The target is a DUF995 domain-containing protein from Rhodobacterales, or possibly one domain of it: MRTLAVVTLCLCTGMARAEAPLSAEAFDALTLGRTMTWAEFGQVYGVEQYLPDRRVRWTVLGDDCKTGHWYAEGPAICFLYDDRLDPVCWEITQSGTGLLARHTASPPDAAPVVIVETSEPMACFGPEVGA

The starting design is an 81-residue minibinder: QTVEEQIGEKFKRYLELYNIAKKLFGKDSPPAKAVASIFAGVLDFQRANAAKLAKKEGQEAFVAEVAGLLKFLEDLIKASQ

The two are predicted to dock like this:
Amino acid sequence: MRTLAVVTLCLCTGMARAEAPLSAEAFDALTLGRTMTWAEFGQVYGVEQYLPDRRVRWTVLGDDCKTGHWYAEGPAICFLYDDRLDPVCWEITQSGTGLLARHTASPPDAAPVVIVETSEPMACFGPEVGA
Amino acid sequence: QTVEEQIGEKFKRYLELYNIAKKLFGKDSPPAKAVASIFAGVLDFQRANAAKLAKKEGQEAFVAEVAGLLKFLEDLIKASQ
């Protein structure tokens, strides 16, 4: 029996990180229980909290929070907020310290939205006095 | 200055206007909500038109429309004082 250690070349270093969209399970594992900022063109425009059962809480510029949920549809992670009938769908990849999101209608060379965890509490209905 | 940088500066301006409106009128005030609502609409438009905005001409038109909406919001804030 010639089990060459060659097979142990361990292609585990060949991660498909930048090119493969995250599965539902992978996205859930990376986000559940976290609060993350969404930034486009270097500007944070929104904050999203990821909750059990694939639920989310979202705010733009600290305005009223919206609740909703996400689900996987093919390679995309789609967000459907309770006050909307139409989802917004993203192909999301892991990149170093965070996630990159590209709208499913965007060309592949468009600048992605950058999603990064924050330790700041999410302030919905945020009074001047904080959380 | 690239078109992407111009868009980023406009998005930063929306954030500034929102903070100004909150300070002047309160965070749940109609002017503050108008800024947030218009910016959310700008994001929705950007996403619905992603293919058009992949081209330079589309990007330049988008910058111009965003700038017009910023002027509208500035005028609204002034009129609310």

Two binder helices cover a site made of target strands and loops. Helix 1 lies against the target's Phe41, Gln43 and Leu61. Helix 2 runs from the target's Asp63, over a hydrophobic patch of Tyr45, Val60 and Leu61, past Glu40, Trp90 and His103, to a loop bearing Ala105 and Pro107.

All structures and outcomes here are computed rather than measured, with changes in binding reflecting how a structure prediction model rates each variant's interface. Each candidate makes one swap in the current lead, which at first is the starting design.

## Candidate 1: F39I

The swap F39I, in helix 2, ranks worse than the starting design. The binder's Phe39 rests on the target's Tyr45, Val60 and Leu61, whereas the isoleucine variant cannot be placed on the target with confidence. Isoleucine is also hydrophobic, but its smaller, branched side chain probably cannot cover the patch as a flat ring does.

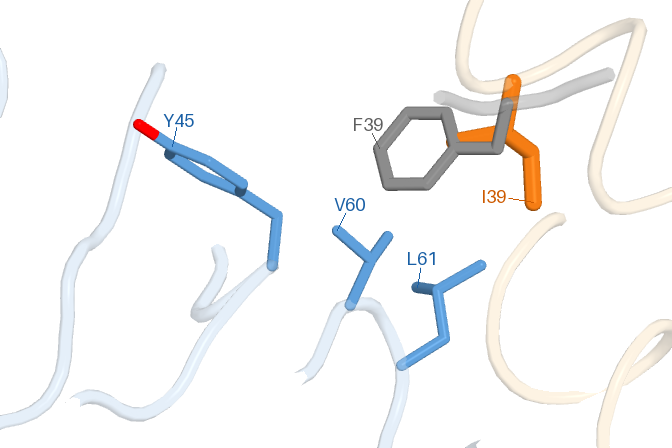
F39I beside the target's Tyr45, Val60 and Leu61, with the old side chain in gray, the new one in orange and target residues in blue. The close-ups each come from a single predicted structure, whose polar contacts are dashed; a bond that most other predictions lack is treated as absent in the text.

## Candidate 2: F11I

In helix 1, F11I is predicted to destabilize the complex. The binder's Phe11 meets the target's Phe41, pairing two aromatic side chains. With Ile11 no reliable arrangement of the complex emerges, which suggests that the ring's reach or shape matters. Phe11 stays.

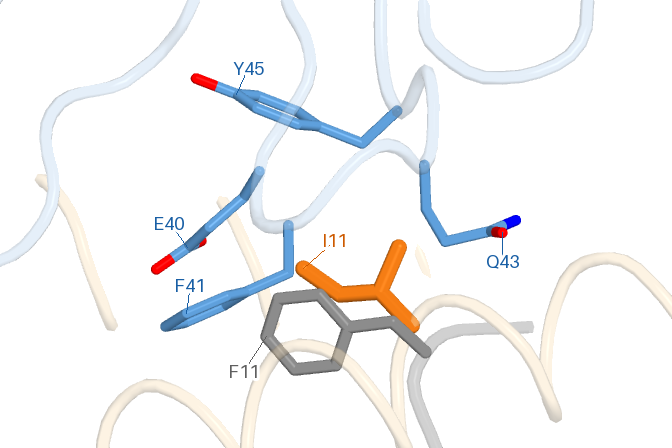
F11I with the target's Glu40, Phe41, Gln43 and Tyr45.

## Candidate 3: E4R

Reversing a charge near the start of helix 1 with E4R brings a predicted loss. The binder's Glu4 lies against the target's Phe41 and forms no salt bridge across the interface. The arginine variant's placement is uncertain, so the contacts do not explain the preference for glutamate.

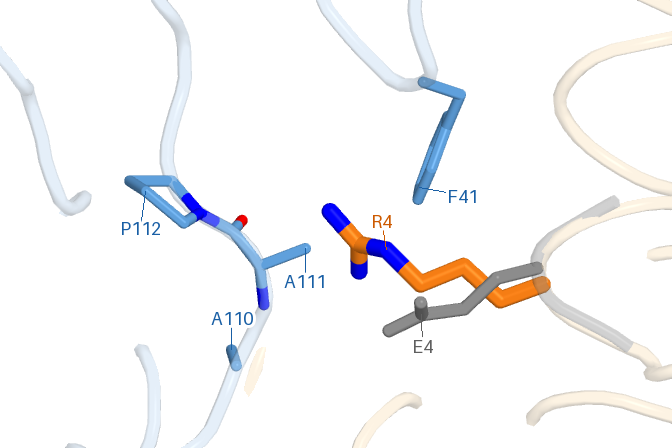
E4R overlaid on the earlier design's pose, with the target's Phe41, Ala110, Ala111 and Pro112.

## Candidate 4: R47L

With R47L in helix 2, the design is predicted to bind worse. The binder's Arg47 forms a salt bridge with the target's Glu40, hydrogen-bonds to Tyr45 and lies against Trp90 and His103. Leucine can supply neither polar interaction and has less reach, a likely reason why this variant finds no well-defined binding mode.

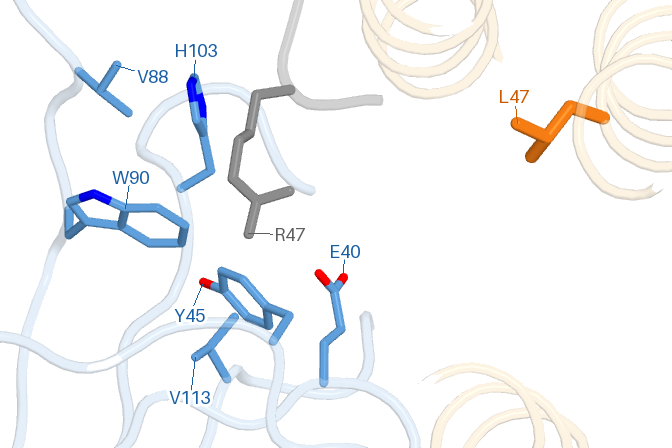
R47L overlaid on the earlier design's pose, among the target's Glu40, Tyr45, Trp90 and His103.

## Candidate 5: Q46M

One position earlier, Q46M ranks below the current lead. The binder's Gln46 hydrogen-bonds to the target's Glu40, and with methionine the modelled complex becomes unreliable. The two side chains are similar in size, so the missing amide donor is a plausible cause.

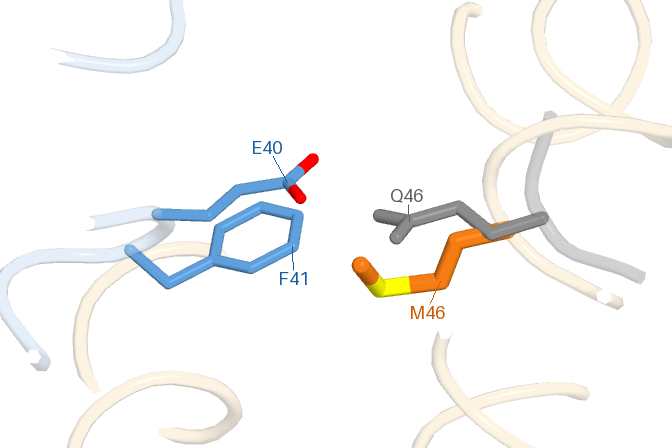
Q46M next to the target's Glu40 and Phe41.

## Candidate 6: F39L

The helix 2 swap F39L is a predicted loss. The contacts of the binder's Phe39 with the target's Tyr45, Val60 and Leu61 give way to an uncertain docking. Since leucine and isoleucine both fall short despite their different branching, the patch seems to favor a larger, aromatic side chain.

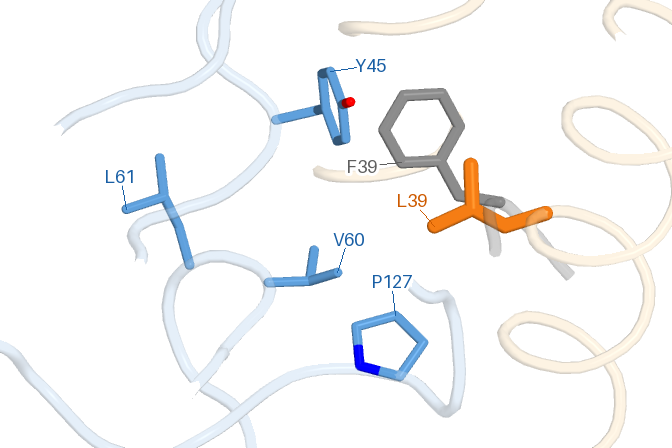
F39L with the target's Tyr45, Val60, Leu61 and Pro127.

## Candidate 7: E4A

Shortening a helix 1 side chain with E4A is predicted to weaken binding. The binder's Glu4 touches the target's Phe41, while the alanine variant yields no trustworthy geometry. Both a long positive residue and a small neutral one rank worse here, hinting that the negative charge may help, although no contact shows how.

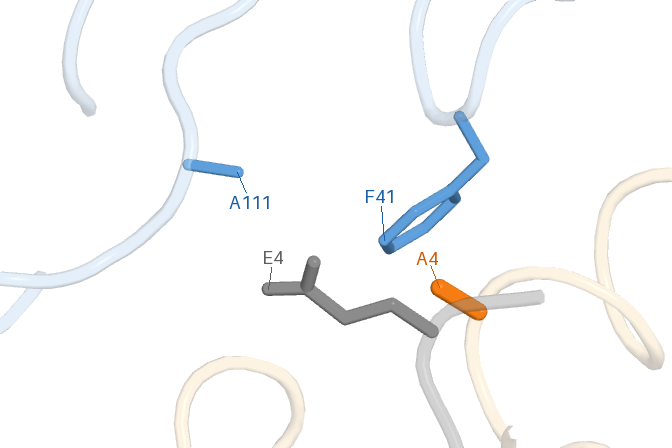
E4A near the target's Phe41 and Ala111.

## Candidate 8: L15F

L15F, in helix 1, leaves the ranking about the same. The binder's Leu15 sits against the target's Leu61, and phenylalanine keeps that contact while also reaching Gln43. There appears to be room for a ring but little reward for it, and the swap is not carried forward.

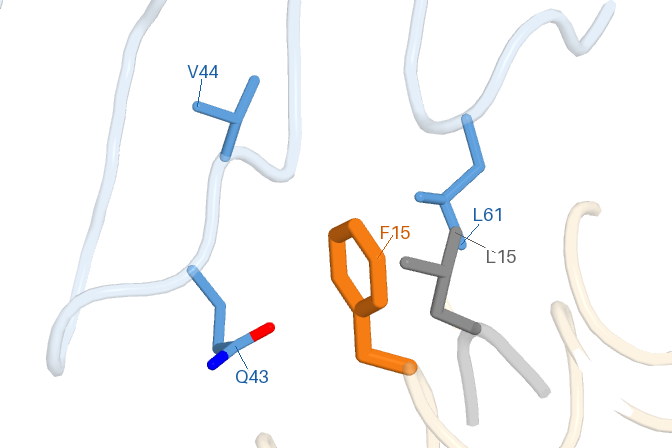
L15F with the target's Gln43, Val44 and Leu61.

## Candidate 9: Y18K

Further along helix 1, Y18K is predicted to destabilize the complex. The binder's Tyr18 both leans on the target's Leu61 and hydrogen-bonds to its backbone. The lysine variant has no dependable placement, perhaps because a flexible chain cannot stand in for a rigid ring that also positions a hydroxyl. The starting design remains the current lead.

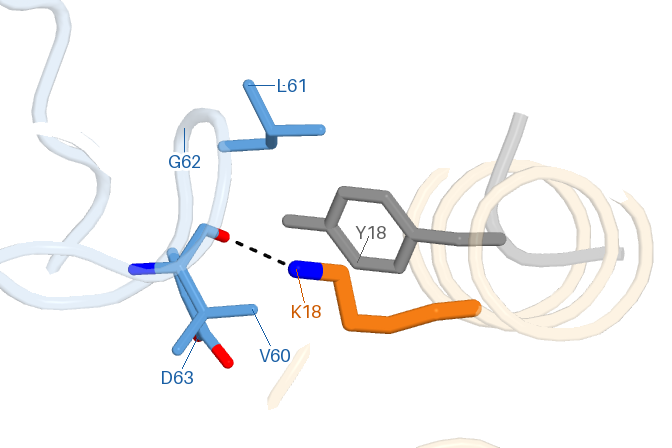
Y18K beside the target's Val60, Leu61, Gly62 and Asp63.

## Candidate 10: V3Y

At the beginning of helix 1, V3Y ranks better. The binder's Val3 has no consistent contact with the target, whereas the longer tyrosine just grazes the target's Phe41. Elsewhere, the binder's Lys33 gains a salt bridge with the target's Asp63, so the benefit may come partly from a small shift in how the binder sits. This candidate becomes the current lead.

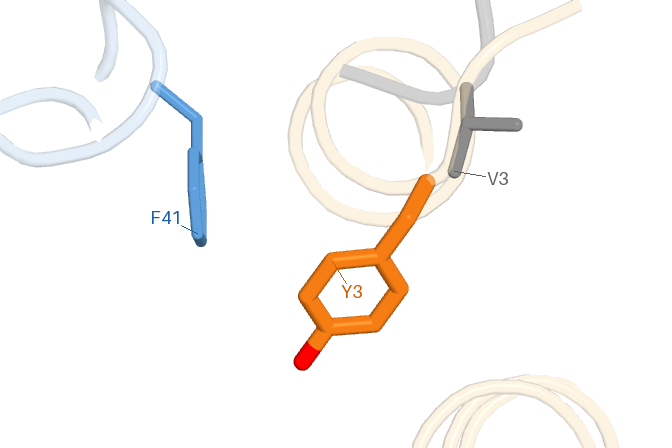
V3Y and the target's Phe41.

## Candidate 11: I7M

One helical turn on, I7M gives a large predicted gain. Both Ile7 and Met7 of the binder contact the target's Phe41, but the binder's Tyr3 now settles against that ring too, and its Tyr18 gains a hydrogen bond to the target's Asp63. Unbranched, flexible methionine may fit around Phe41 more easily and let the whole helix seat better. The current lead now carries V3Y and I7M.

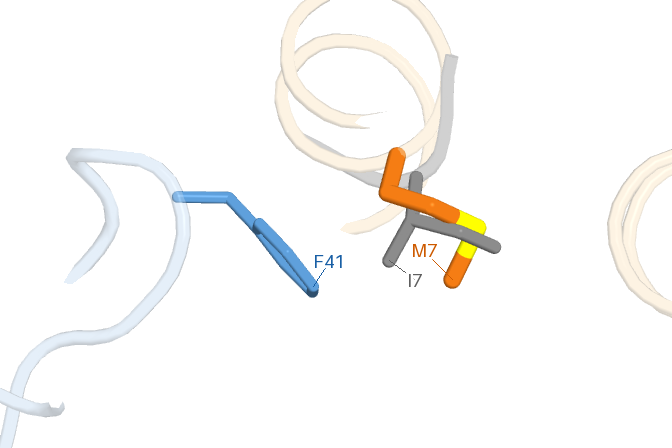
I7M and the target's Phe41.

## Candidate 12: A40I

Adding bulk to helix 2 with A40I ranks worse. The binder's Ala40 has no steady partner, and isoleucine reaches the target's Val60. However, a backbone hydrogen bond that the current lead makes between its Arg47 and the target's His103 disappears. The new contact may come at the price of nudging the helix, and Ala40 is kept.

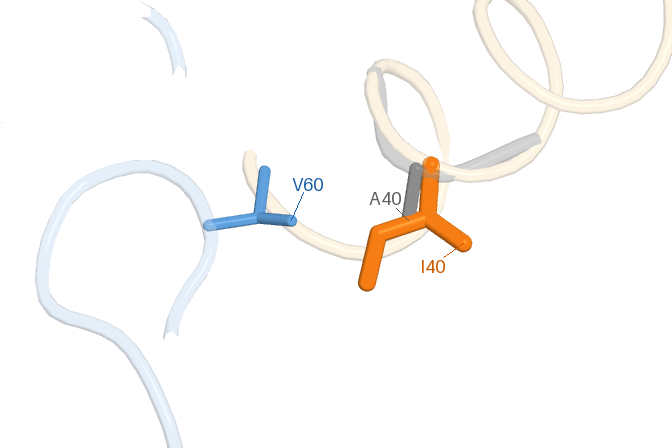
A40I and the target's Val60.

## Candidate 13: K12R

Predicted binding is essentially unchanged by K12R in helix 1. In the current lead, Lys12 only brushes the target's Gln43, and arginine makes fuller contact with it. Both side chains are long and positive, and the extra contact seems to add little. The binder keeps Lys12.

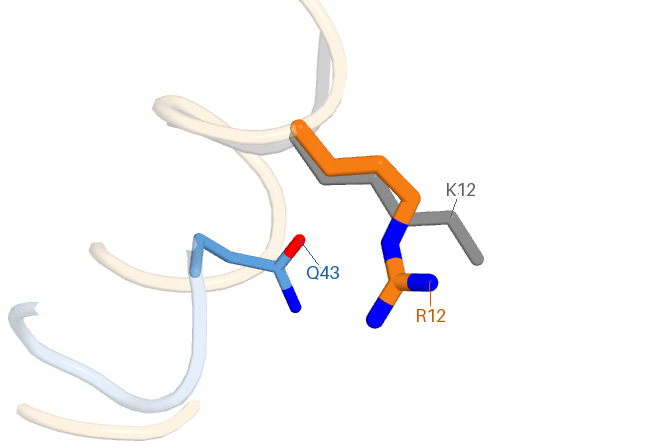
K12R and the target's Gln43.

## Candidate 14: A54I

Toward the end of helix 2, A54I produces a large predicted loss. Alanine and isoleucine both rest against the target's Pro107, but the hydrogen bond from the binder's Tyr18 to the target's Asp63 is lost at the other end of the site. One reading is that alanine already fills the space, so a bulkier residue tilts the binder. The current lead stands.

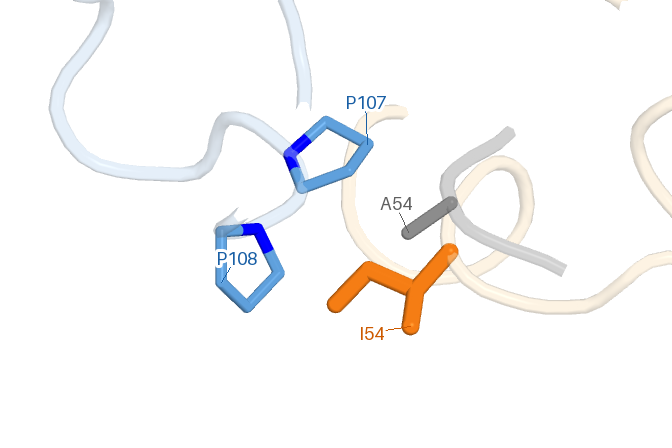
A54I beside the target's Pro107 and Pro108.

## Candidate 15: K33R

The variant with K33R in helix 2 is predicted to bind worse. The binder's Lys33 forms salt bridges with the target's Asp63 and Asp64, while arginine makes only glancing contact with Asp63. The binder also loses the backbone hydrogen bond between its Arg47 and the target's His103, and the contact of its Ala50 with the target's Ala105. Because the charge is unchanged, lysine's compact amino group probably fits this acidic loop better than a broad guanidinium group.

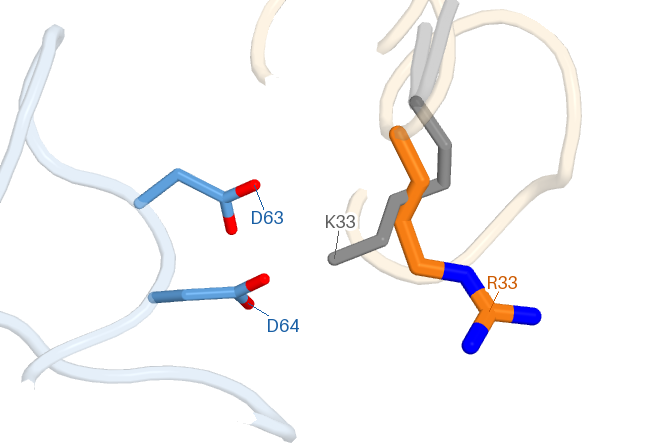
K33R with the target's Asp63 and Asp64.

## Candidate 16: L15I

Back in helix 1, L15I is predicted to stabilize the complex. The binder's Leu15 lies against the target's Leu61, whereas isoleucine lightly touches Gln43, Val44 and Leu61. Meanwhile the binder's Tyr3 loses its packing with the target's Phe41, and its Tyr18 loses the hydrogen bond to the target's Asp63. These contacts do not account for the gain. L15I joins V3Y and I7M in the current lead.

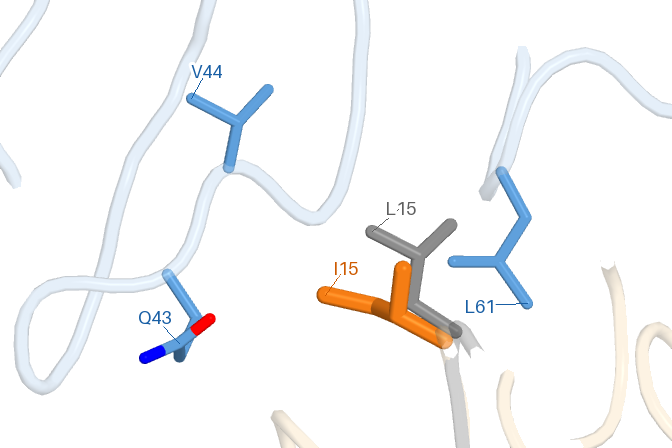
L15I with the target's Gln43, Val44 and Leu61.

## Candidate 17: A36V

A36V, in helix 2, ranks about level with the current lead. Like alanine, valine sits against the target's Asp63. The binder's Tyr3 regains its contact with the target's Phe41, and its Lys27 forms a salt bridge with the target's Asp64. The added contacts bring no clear advantage, and the swap is not kept.

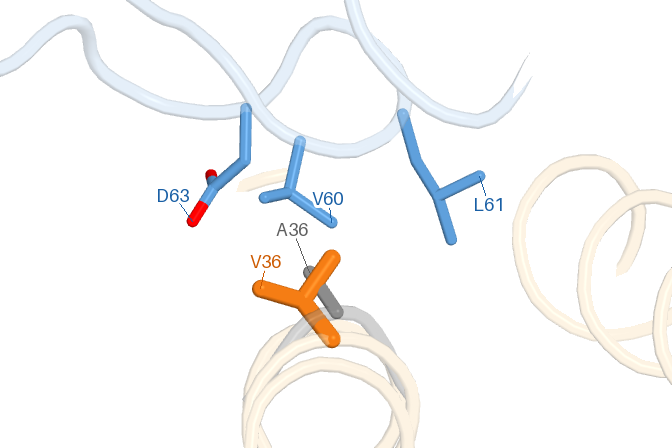
A36V near the target's Val60, Leu61 and Asp63.

## The final design

The best design is candidate 16, which carries V3Y, I7M and L15I, ranks far better than the start and has a confidently predicted interface: QTYEEQMGEKFKRYIELYNIAKKLFGKDSPPAKAVASIFAGVLDFQRANAAKLAKKEGQEAFVAEVAGLLKFLEDLIKASQ

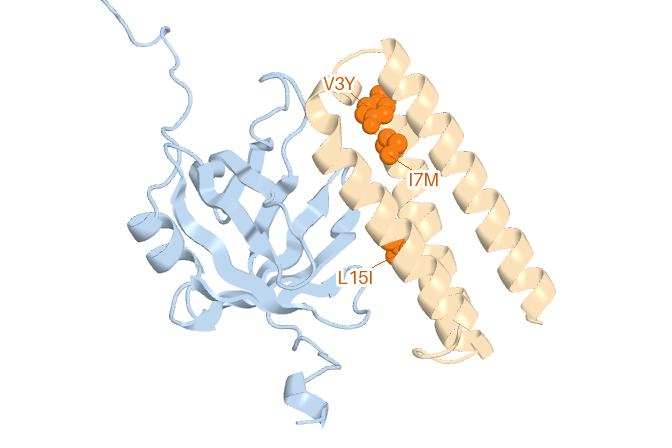
The whole final complex, with the target in pale blue, the binder in pale orange and the side chains changed by V3Y, I7M and L15I as orange spheres.

## What this target wants

On helix 1, the predictions favor a cluster around the target's Phe41: glutamate at binder position 4, flexible methionine at 7 and an aromatic ring at 11. Tyrosine at 3 helps when introduced, although its packing against that target ring does not persist in the final design. Near the target's Leu61, binder position 18 favors tyrosine over lysine, and position 15 does best with isoleucine.

On helix 2, they favor phenylalanine at 39, which joins the binder's Leu43 over the target's Tyr45 and Val60. The target's acidic residues call for polar partners, with the binder's Gln46 and Arg47 serving Glu40, and its Lys33 serving Asp63 and Asp64. That arginine also lies against the target's Val88, Trp90 and His103, so its length probably matters along with its charge.

The predictions argue against replacing the binder's rings at 11 and 39 with branched aliphatic side chains, making 46 or 47 hydrophobic, or exchanging Lys33 for arginine. They also favor keeping position 40, and especially 54, small. Added contact alone is a poor guide on this surface, since larger residues at 12 and 36, or a ring at 15, bring no predicted gain.